Designing an antibody Fv against a Micrococcaceae antitoxin domain protein

Target, an antitoxin Xre/MbcA/ParS toxin-binding domain-containing protein: MEDPEPVMRQLVRIFIDDDTYCPGFQFLAGGQLEPTVVDLFHQAMELKIPHNYFTVWMITPSRELGGARPVDVLTESRAPLRRALEALGRAVGAN

Starting Fv: VH: QVQLVQSGAEVKKPGSSVKVSCKASGGTINLSIISWVRQAPGQGLEWMGGILVFLESANYAQKFQGRVTITADESTSTAYMELSSLRSEDTAVYYCARSDLNNYLIFGFEIWGQGTMVTVSS VL: DIQMTQSPSTLSASVGDRVTITCRASQSIITSRAWYQQKPGKAPKLLIYKAKSLQSGVPSRFSGSGSGTEFTLTISSLQPDDFATYYCQQASLSYSTFGGGTKVEIK

The two are predicted to dock like this:
Amino acid sequence: MEDPEPVMRQLVRIFIDDDTYCPGFQFLAGGQLEPTVVDLFHQAMELKIPHNYFTVWMITPSRELGGARPVDVLTESRAPLRRALEALGRAVGAN
Amino acid sequence: QVQLVQSGAEVKKPGSSVKVSCKASGGTINLSIISWVRQAPGQGLEWMGGILVFLESANYAQKFQGRVTITADESTSTAYMELSSLRSEDTAVYYCARSDLNNYLIFGFEIWGQGTMVTVSS
Amino acid sequence: DIQMTQSPSTLSASVGDRVTITCRASQSIITSRAWYQQKPGKAPKLLIYKAKSLQSGVPSRFSGSGSGTEFTLTISSLQPDDFATYYCQQASLSYSTFGGGTKVEIK
């Protein structure tokens, strides 16, 4: 890998104490990044949603998704996921 | 600056329920985790559960699953803990506490309410 | 669930003593770690978060350390204000556990 910086910007991270982890939900079986997660995370960064809030949102049942967790519906249409993420962005920004 | 102010002491009969409130002043709770911790007389701290307010998602200690409900109202910056089917061993001081998810997962309880004494007696 | 063993349960010490309190988790998992001080009739007070970081306003005589399943709180030179009960905590996203507490008493 000659320039890893662009790949690192696509990686979702979670910070616990002083340690950094890469959540497994973003990886496909072959180690490639899941493209829906990459798109959602790019949107999250545009909305200024921090990594930890995005990670928690991904694994938490959501009213906007009819009680499903975002990680469990990645293979379905992206539009509901993007709308739910916009709702999170408004909640973060309202502070 | 942010303070958590809890509802007043309560005396309850066995078999009844109690609902304790926890109101933030000087700030909001919508990006917080609000946790509930109890302490029986002369005993240690016992985590009961907590709520990720912005996602309306609550988690409970297994011991309290089925008896405790934790909710929050963002518009009034107030969290609630309701404990049902009260027994004498539920006599304790009940605390709410706040933590934050900013740039790290910190479940350290930075801000605590003053505590609410709940006495369960016949 | 993770079990937390905090030792000692009671500690008698004099002003000026170095005091060390230890917590041991039953397994090593990804958690956040903290220490609290509690005086009678008052809510607990956060002393140490992220295992080693001092909360604002906490004297520098308090320090935290730890690796693996064990983490410690140290008071380098005990002061009269430090006689209290101390609790360790481990927390994940969905669960938290406190140690049983350590009462630090005047000798």

The site includes a strand bearing I14, F15 and I16, nearby Y21, the acidic loop residues D17 and D18, and helical surfaces around Y53, V56 and V92. Binder residues are marked VH or VL, and unmarked residues are the target's. Numbering is sequential along each chain. All structures and binding outcomes here are computed, not measured.

1. Q: Following VH Y104P, how does binding compare with the starting Fv? A: It is predicted to improve, and this variant becomes the working design. Tyrosine rests against F15, whereas proline only grazes F15, D17 and N52, and VH N103 takes over the F15 packing. Proline may help by restricting the shape of CDR-H3.

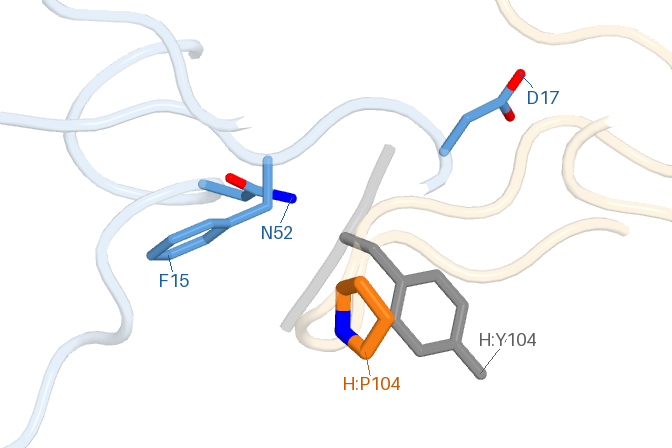
VH Y104P, with the old side chain in gray, the new in orange, and target residues F15, D17 and N52 in blue. These views use one predicted model apiece and draw its polar contacts as dashes; the text counts only contacts that most of the models share.

2. Q: Do VH E56D, N103E and L105Y hurt binding? A: No, they are predicted to help, and all are kept. VH 56 loses its R63 salt bridge, VH 103 leaves F15 and just brushes D17, and VH 105 gives up I14, I16 and a backbone hydrogen bond with F15. These losses do not explain the gain.

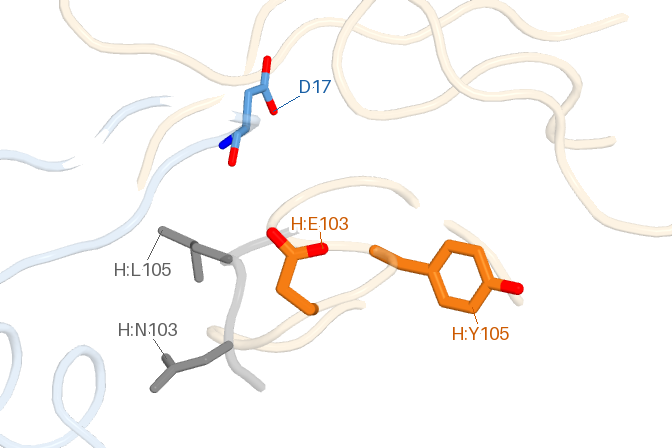
VH L105Y and N103E near D17, with the old binder laid onto the new pose.

3. Q: Is VH I106T with VL I30W an upgrade? A: Yes, a predicted upgrade, and both carry forward. VH 106 loses its I16 packing. In CDR-L1, tryptophan keeps I16 and Y21 while adding I14, P23 and a backbone hydrogen bond to Y21; VL R33 gains a D19 salt bridge. The broad indole plausibly covers this hydrophobic patch better, though neither substitution is tested alone.

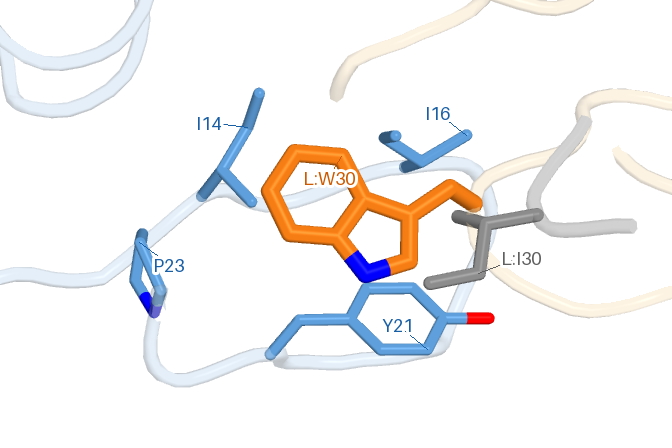
VL I30W with I14, I16, Y21 and P23.

4. Q: Would you expect VH L31F, L101Y and Y105W to destabilise the complex? A: Yes, it is predicted to be less stable, so the working design stands. VH 31 keeps its contacts, VH 105 shifts its packing from F15 to N52, Y53 and V56, and VH E103 gains P50 and H51. VH 101, however, loses V56 and nearly all contact with Y53, which may outweigh those additions.

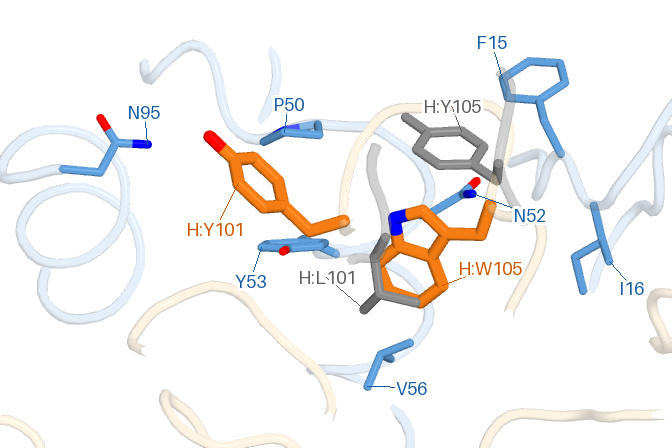
VH Y105W and L101Y with target residues including F15, N52, Y53 and V56.

5. Q: Following VH L101S, how does binding compare with the working design? A: It is predicted to be weaker, so leucine stays. Serine still meets Y53 but not V56, and VH L31 loses its backbone hydrogen bond to Y53. A small polar side chain seems a poor match for this hydrophobic helix face.

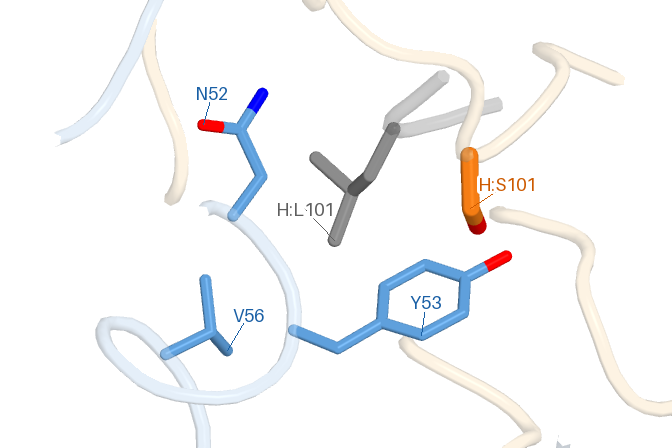
VH L101S beside N52, Y53 and V56.

6. Q: Does VL L93F hurt binding? A: No, modelled binding improves, and the substitution is kept. This CDR-L3 residue retains V56 and now reaches I59, as does VL W30. The wider hydrophobic coverage apparently outweighs losing the VH L52 contact with V56 and the VL W30 hydrogen bond to Y21.

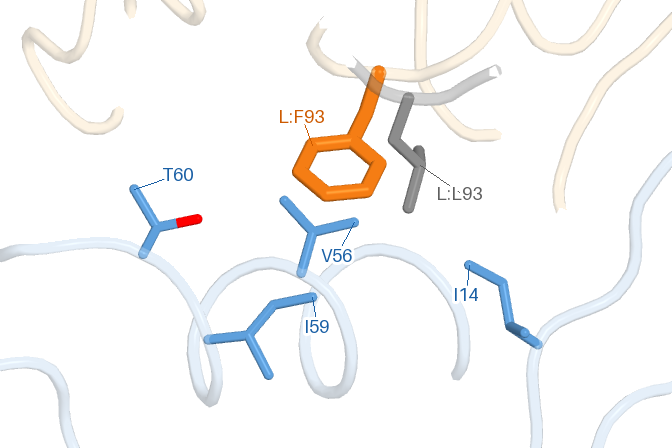
VL L93F with I14, V56, I59 and T60.

7. Q: Are VH N30S, L55E and N102Q an upgrade? A: No, more of a predicted sidegrade, and none is kept. VH 30 remains peripheral, VH 55 trades W57 packing for a hydrogen bond to S62, and VH 102 holds P50 but loses Y53. VH F54 moves from Y53 to R63, A87 and A91. Gains and losses may cancel.

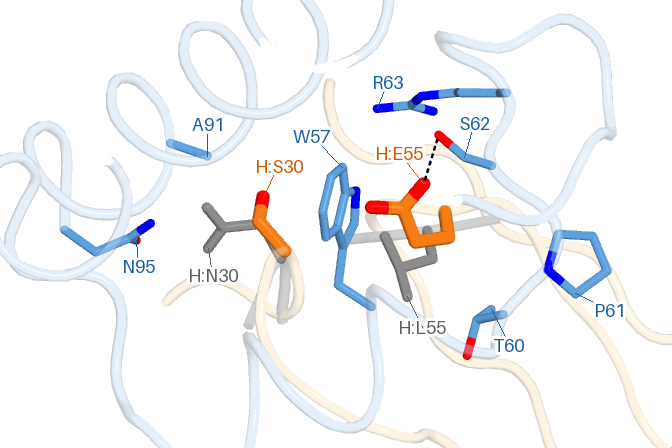
VH L55E and N30S with target residues including W57, T60, S62 and A91.

8. Q: Would you expect VH D56I with VL R33Q to destabilise the complex? A: Yes, the predicted loss is large, and both are dropped. In the working design, VH D56 forms a salt bridge with R63, and VL R33 with D17 and D19. Neutral replacements cannot supply these charge pairs, a plausible cause, but the variant cannot be placed reliably on the target.

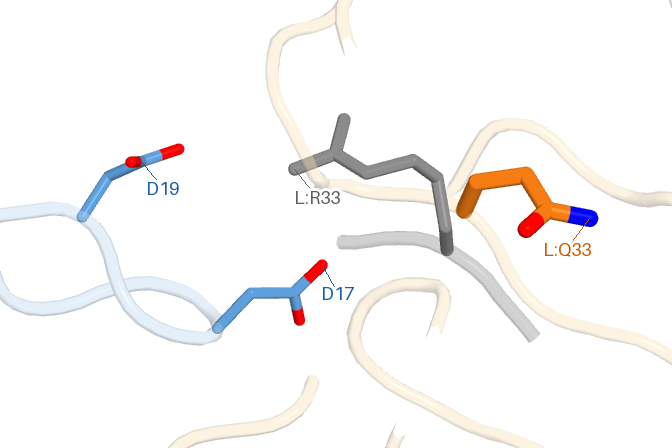
VL R33Q near D17 and D19, with the variant laid onto the earlier design's pose.

9. Q: Following VH L31F, L101E and N102G, how does binding compare? A: It is computed to be worse, and the working design stands. VH 31 gains packing against Y53 and N95, but VH 101 loses V56 and its N52 hydrogen bond, while VH 102 loses P50 and Y53. Charge beside a hydrophobic surface and a looser loop could both contribute.

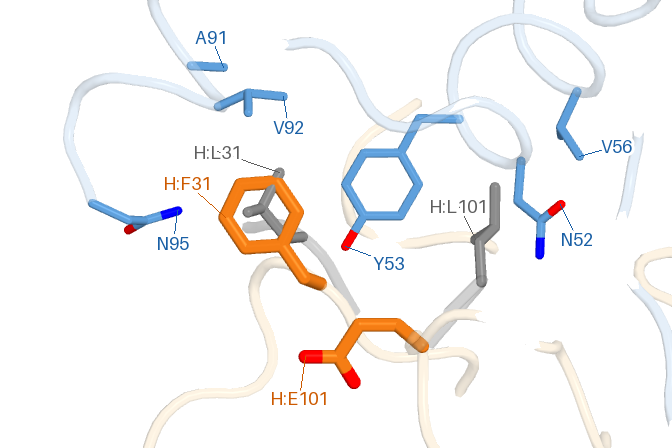
VH L31F and L101E with target residues including Y53, V56, V92 and N95.

10. Q: Does VL F93Y hurt binding? A: No, it is predicted to be essentially neutral, and phenylalanine stays. Both rings lie against V56 and I59, and VH L52 regains V56. The ring appears to matter here, while the hydroxyl adds little.

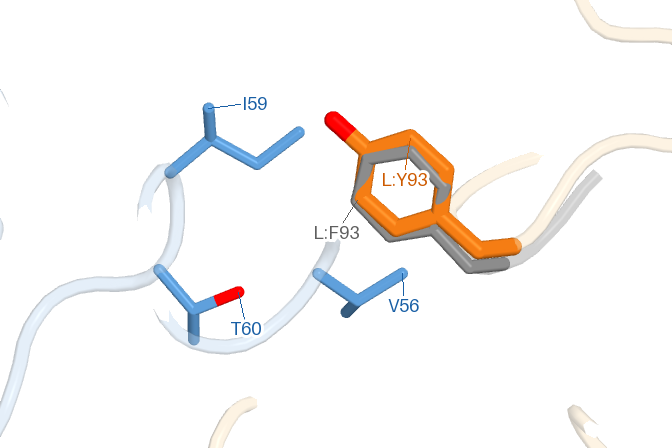
VL F93Y with V56, I59 and T60.

11. Q: Are VH L31V, VH N102L and VL I29G an upgrade? A: Yes, a predicted upgrade, and all join the working design. Valine keeps V92 and adds Y53 packing, leucine gives P50 and Y53 a nonpolar partner, and glycine turns a glancing Y21 contact into a backbone hydrogen bond. VH N30 also bonds to the A91 backbone, and VH F54 reaches V92. The credit cannot be divided among the three.

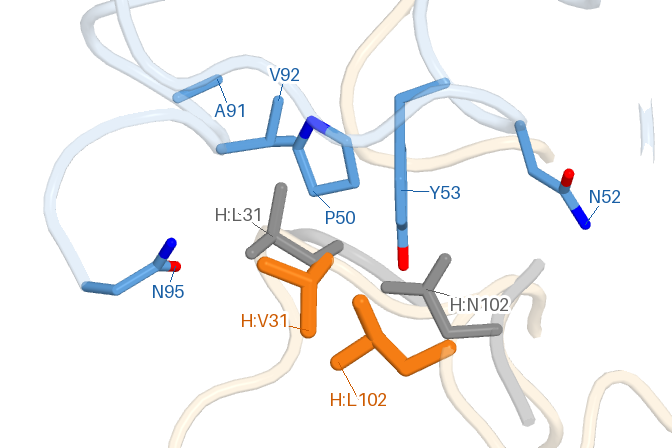
VH L31V and N102L with target residues including P50, Y53 and V92.

12. Q: Would you expect VH D56E, VH Y105L and VL W30G to destabilise the complex? A: Yes, modelled stability falls sharply, and none is kept. VH 56 retains its R63 salt bridge, and VH 105 shifts its packing from F15 to I14, I16 and N52. Glycine at VL 30 replaces packing across I14, I16, Y21, P23, T55 and I59 with a backbone hydrogen bond to Y21. Removing the indole is the likeliest cause, though it is not isolated.

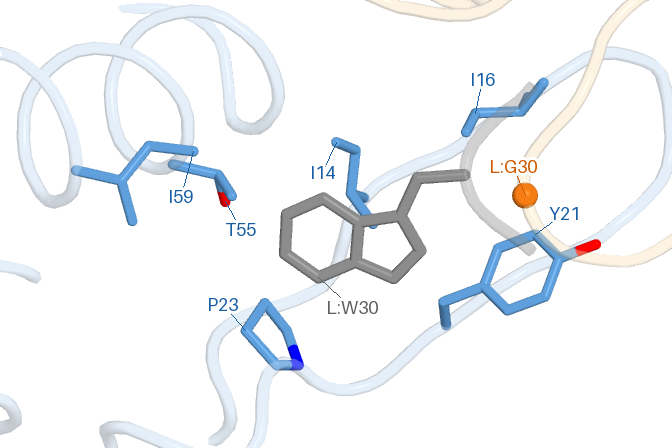
VL W30G with I14, I16, Y21, P23, T55 and I59.

13. Q: Following VH F54L, VH L101Y and VL R33W, how does binding compare? A: It is predicted to be far worse, so all are dropped. VH 54 exchanges V92 for L88 and A91, VH 101 keeps its packing but loses a backbone hydrogen bond to Y53, and VL 33 loses its D17 salt bridge. Leaving that acid without its positive partner may be part of the cost.

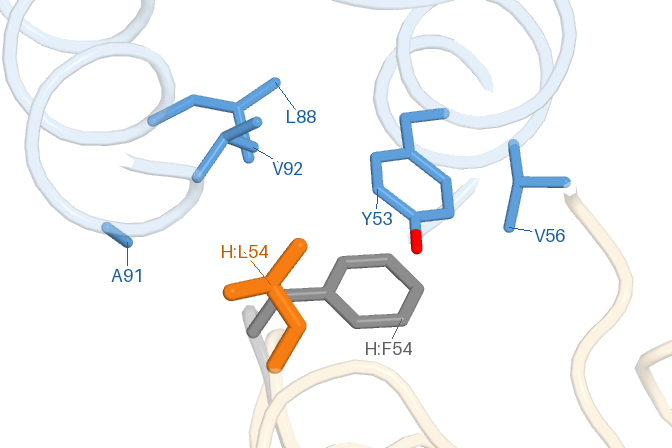
VH F54L with Y53, V56, L88, A91 and V92.

14. Q: Does VH L101F hurt binding? A: Yes, predicted binding suffers, and leucine stays. Phenylalanine still meets N52, Y53 and V56, but the backbone hydrogen bond to Y53 disappears and VH F54 loses V92. Since serine also does worse, this spot seems to need leucine's size and shape as well as hydrophobicity.

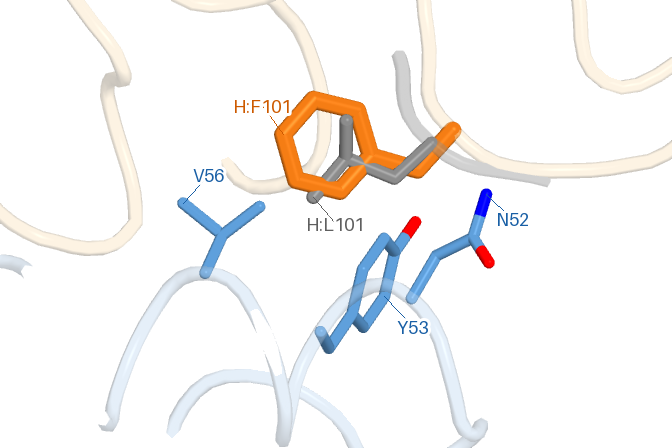
VH L101F beside N52, Y53 and V56.

15. Q: Are VH F54V, D56Q and F107D an upgrade? A: No, a large predicted downgrade, and none is kept. They remove the VH 54 ring from Y53 and V92, the VH 56 charge from R63, and the VH 107 ring from I16. Any of these could matter; the modelled complex is too uncertain to show new contacts.

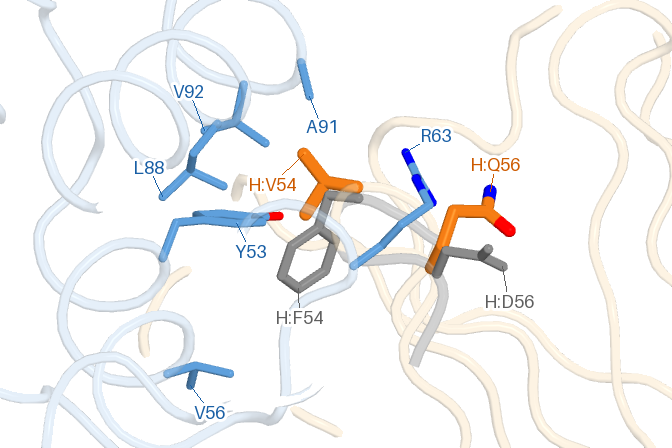
VH F54V and D56Q near Y53, R63 and V92, with the variant laid onto the earlier design's pose.

16. Q: Would you expect VH S57K to destabilise the complex? A: Yes, it is predicted to be far less stable, so serine stays. This CDR-H2 serine only skims T60 and P61, whereas lysine meets Y21 with the Fv in a different pose. A long, positive side chain may not fit the original arrangement, though the contacts do not show why.

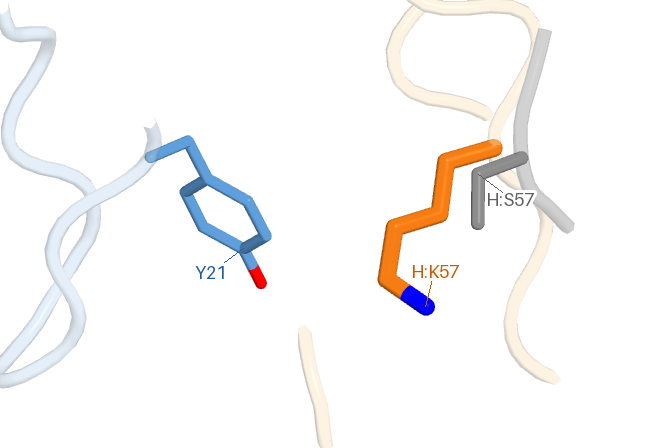
VH S57K and Y21, with the old binder laid onto the new pose.

The best design overall is variant 11, predicted to bind far better than the start. It carries VH L31V, E56D, N102L, N103E, Y104P, L105Y and I106T, plus VL I29G, I30W and L93F.

Final Fv: VH: QVQLVQSGAEVKKPGSSVKVSCKASGGTINVSIISWVRQAPGQGLEWMGGILVFLDSANYAQKFQGRVTITADESTSTAYMELSSLRSEDTAVYYCARSDLLEPYTFGFEIWGQGTMVTVSS VL: DIQMTQSPSTLSASVGDRVTITCRASQSGWTSRAWYQQKPGKAPKLLIYKAKSLQSGVPSRFSGSGSGTEFTLTISSLQPDDFATYYCQQASFSYSTFGGGTKVEIK

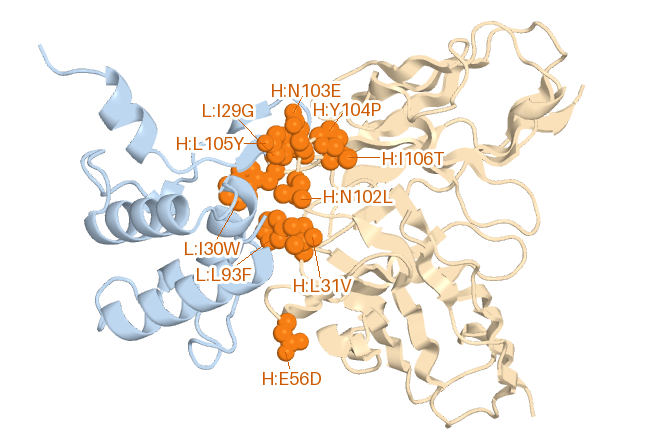
The whole final complex, with the target pale blue, the binder pale orange and side chains that differ from the start as orange spheres.

The predictions favor hydrophobic coverage supported by charge pairs. Aromatics suit VL 30, where tryptophan spans the patch from I14 and Y21 to I59, and VL 93, where phenylalanine or tyrosine covers V56 and I59. Leucine is preferred at VH 101 against Y53 and V56, with nonpolar VH V31, F54 and L102 also surrounding Y53. Proline is favored over tyrosine at VH 104, while the rings of VH Y105 and F107 meet F15 and I16. The favored design pairs VL R33 with D17, VL K50 with D18, and VH D56 with R63.

The predictions argue against serine or a bulky ring at VH 101, and against lysine at VH 57. Combined substitutions also suggest, less directly, that a binder should avoid losing the charges at VL 33 and VH 56 or the rings at VL 30, VH 54 and VH 107.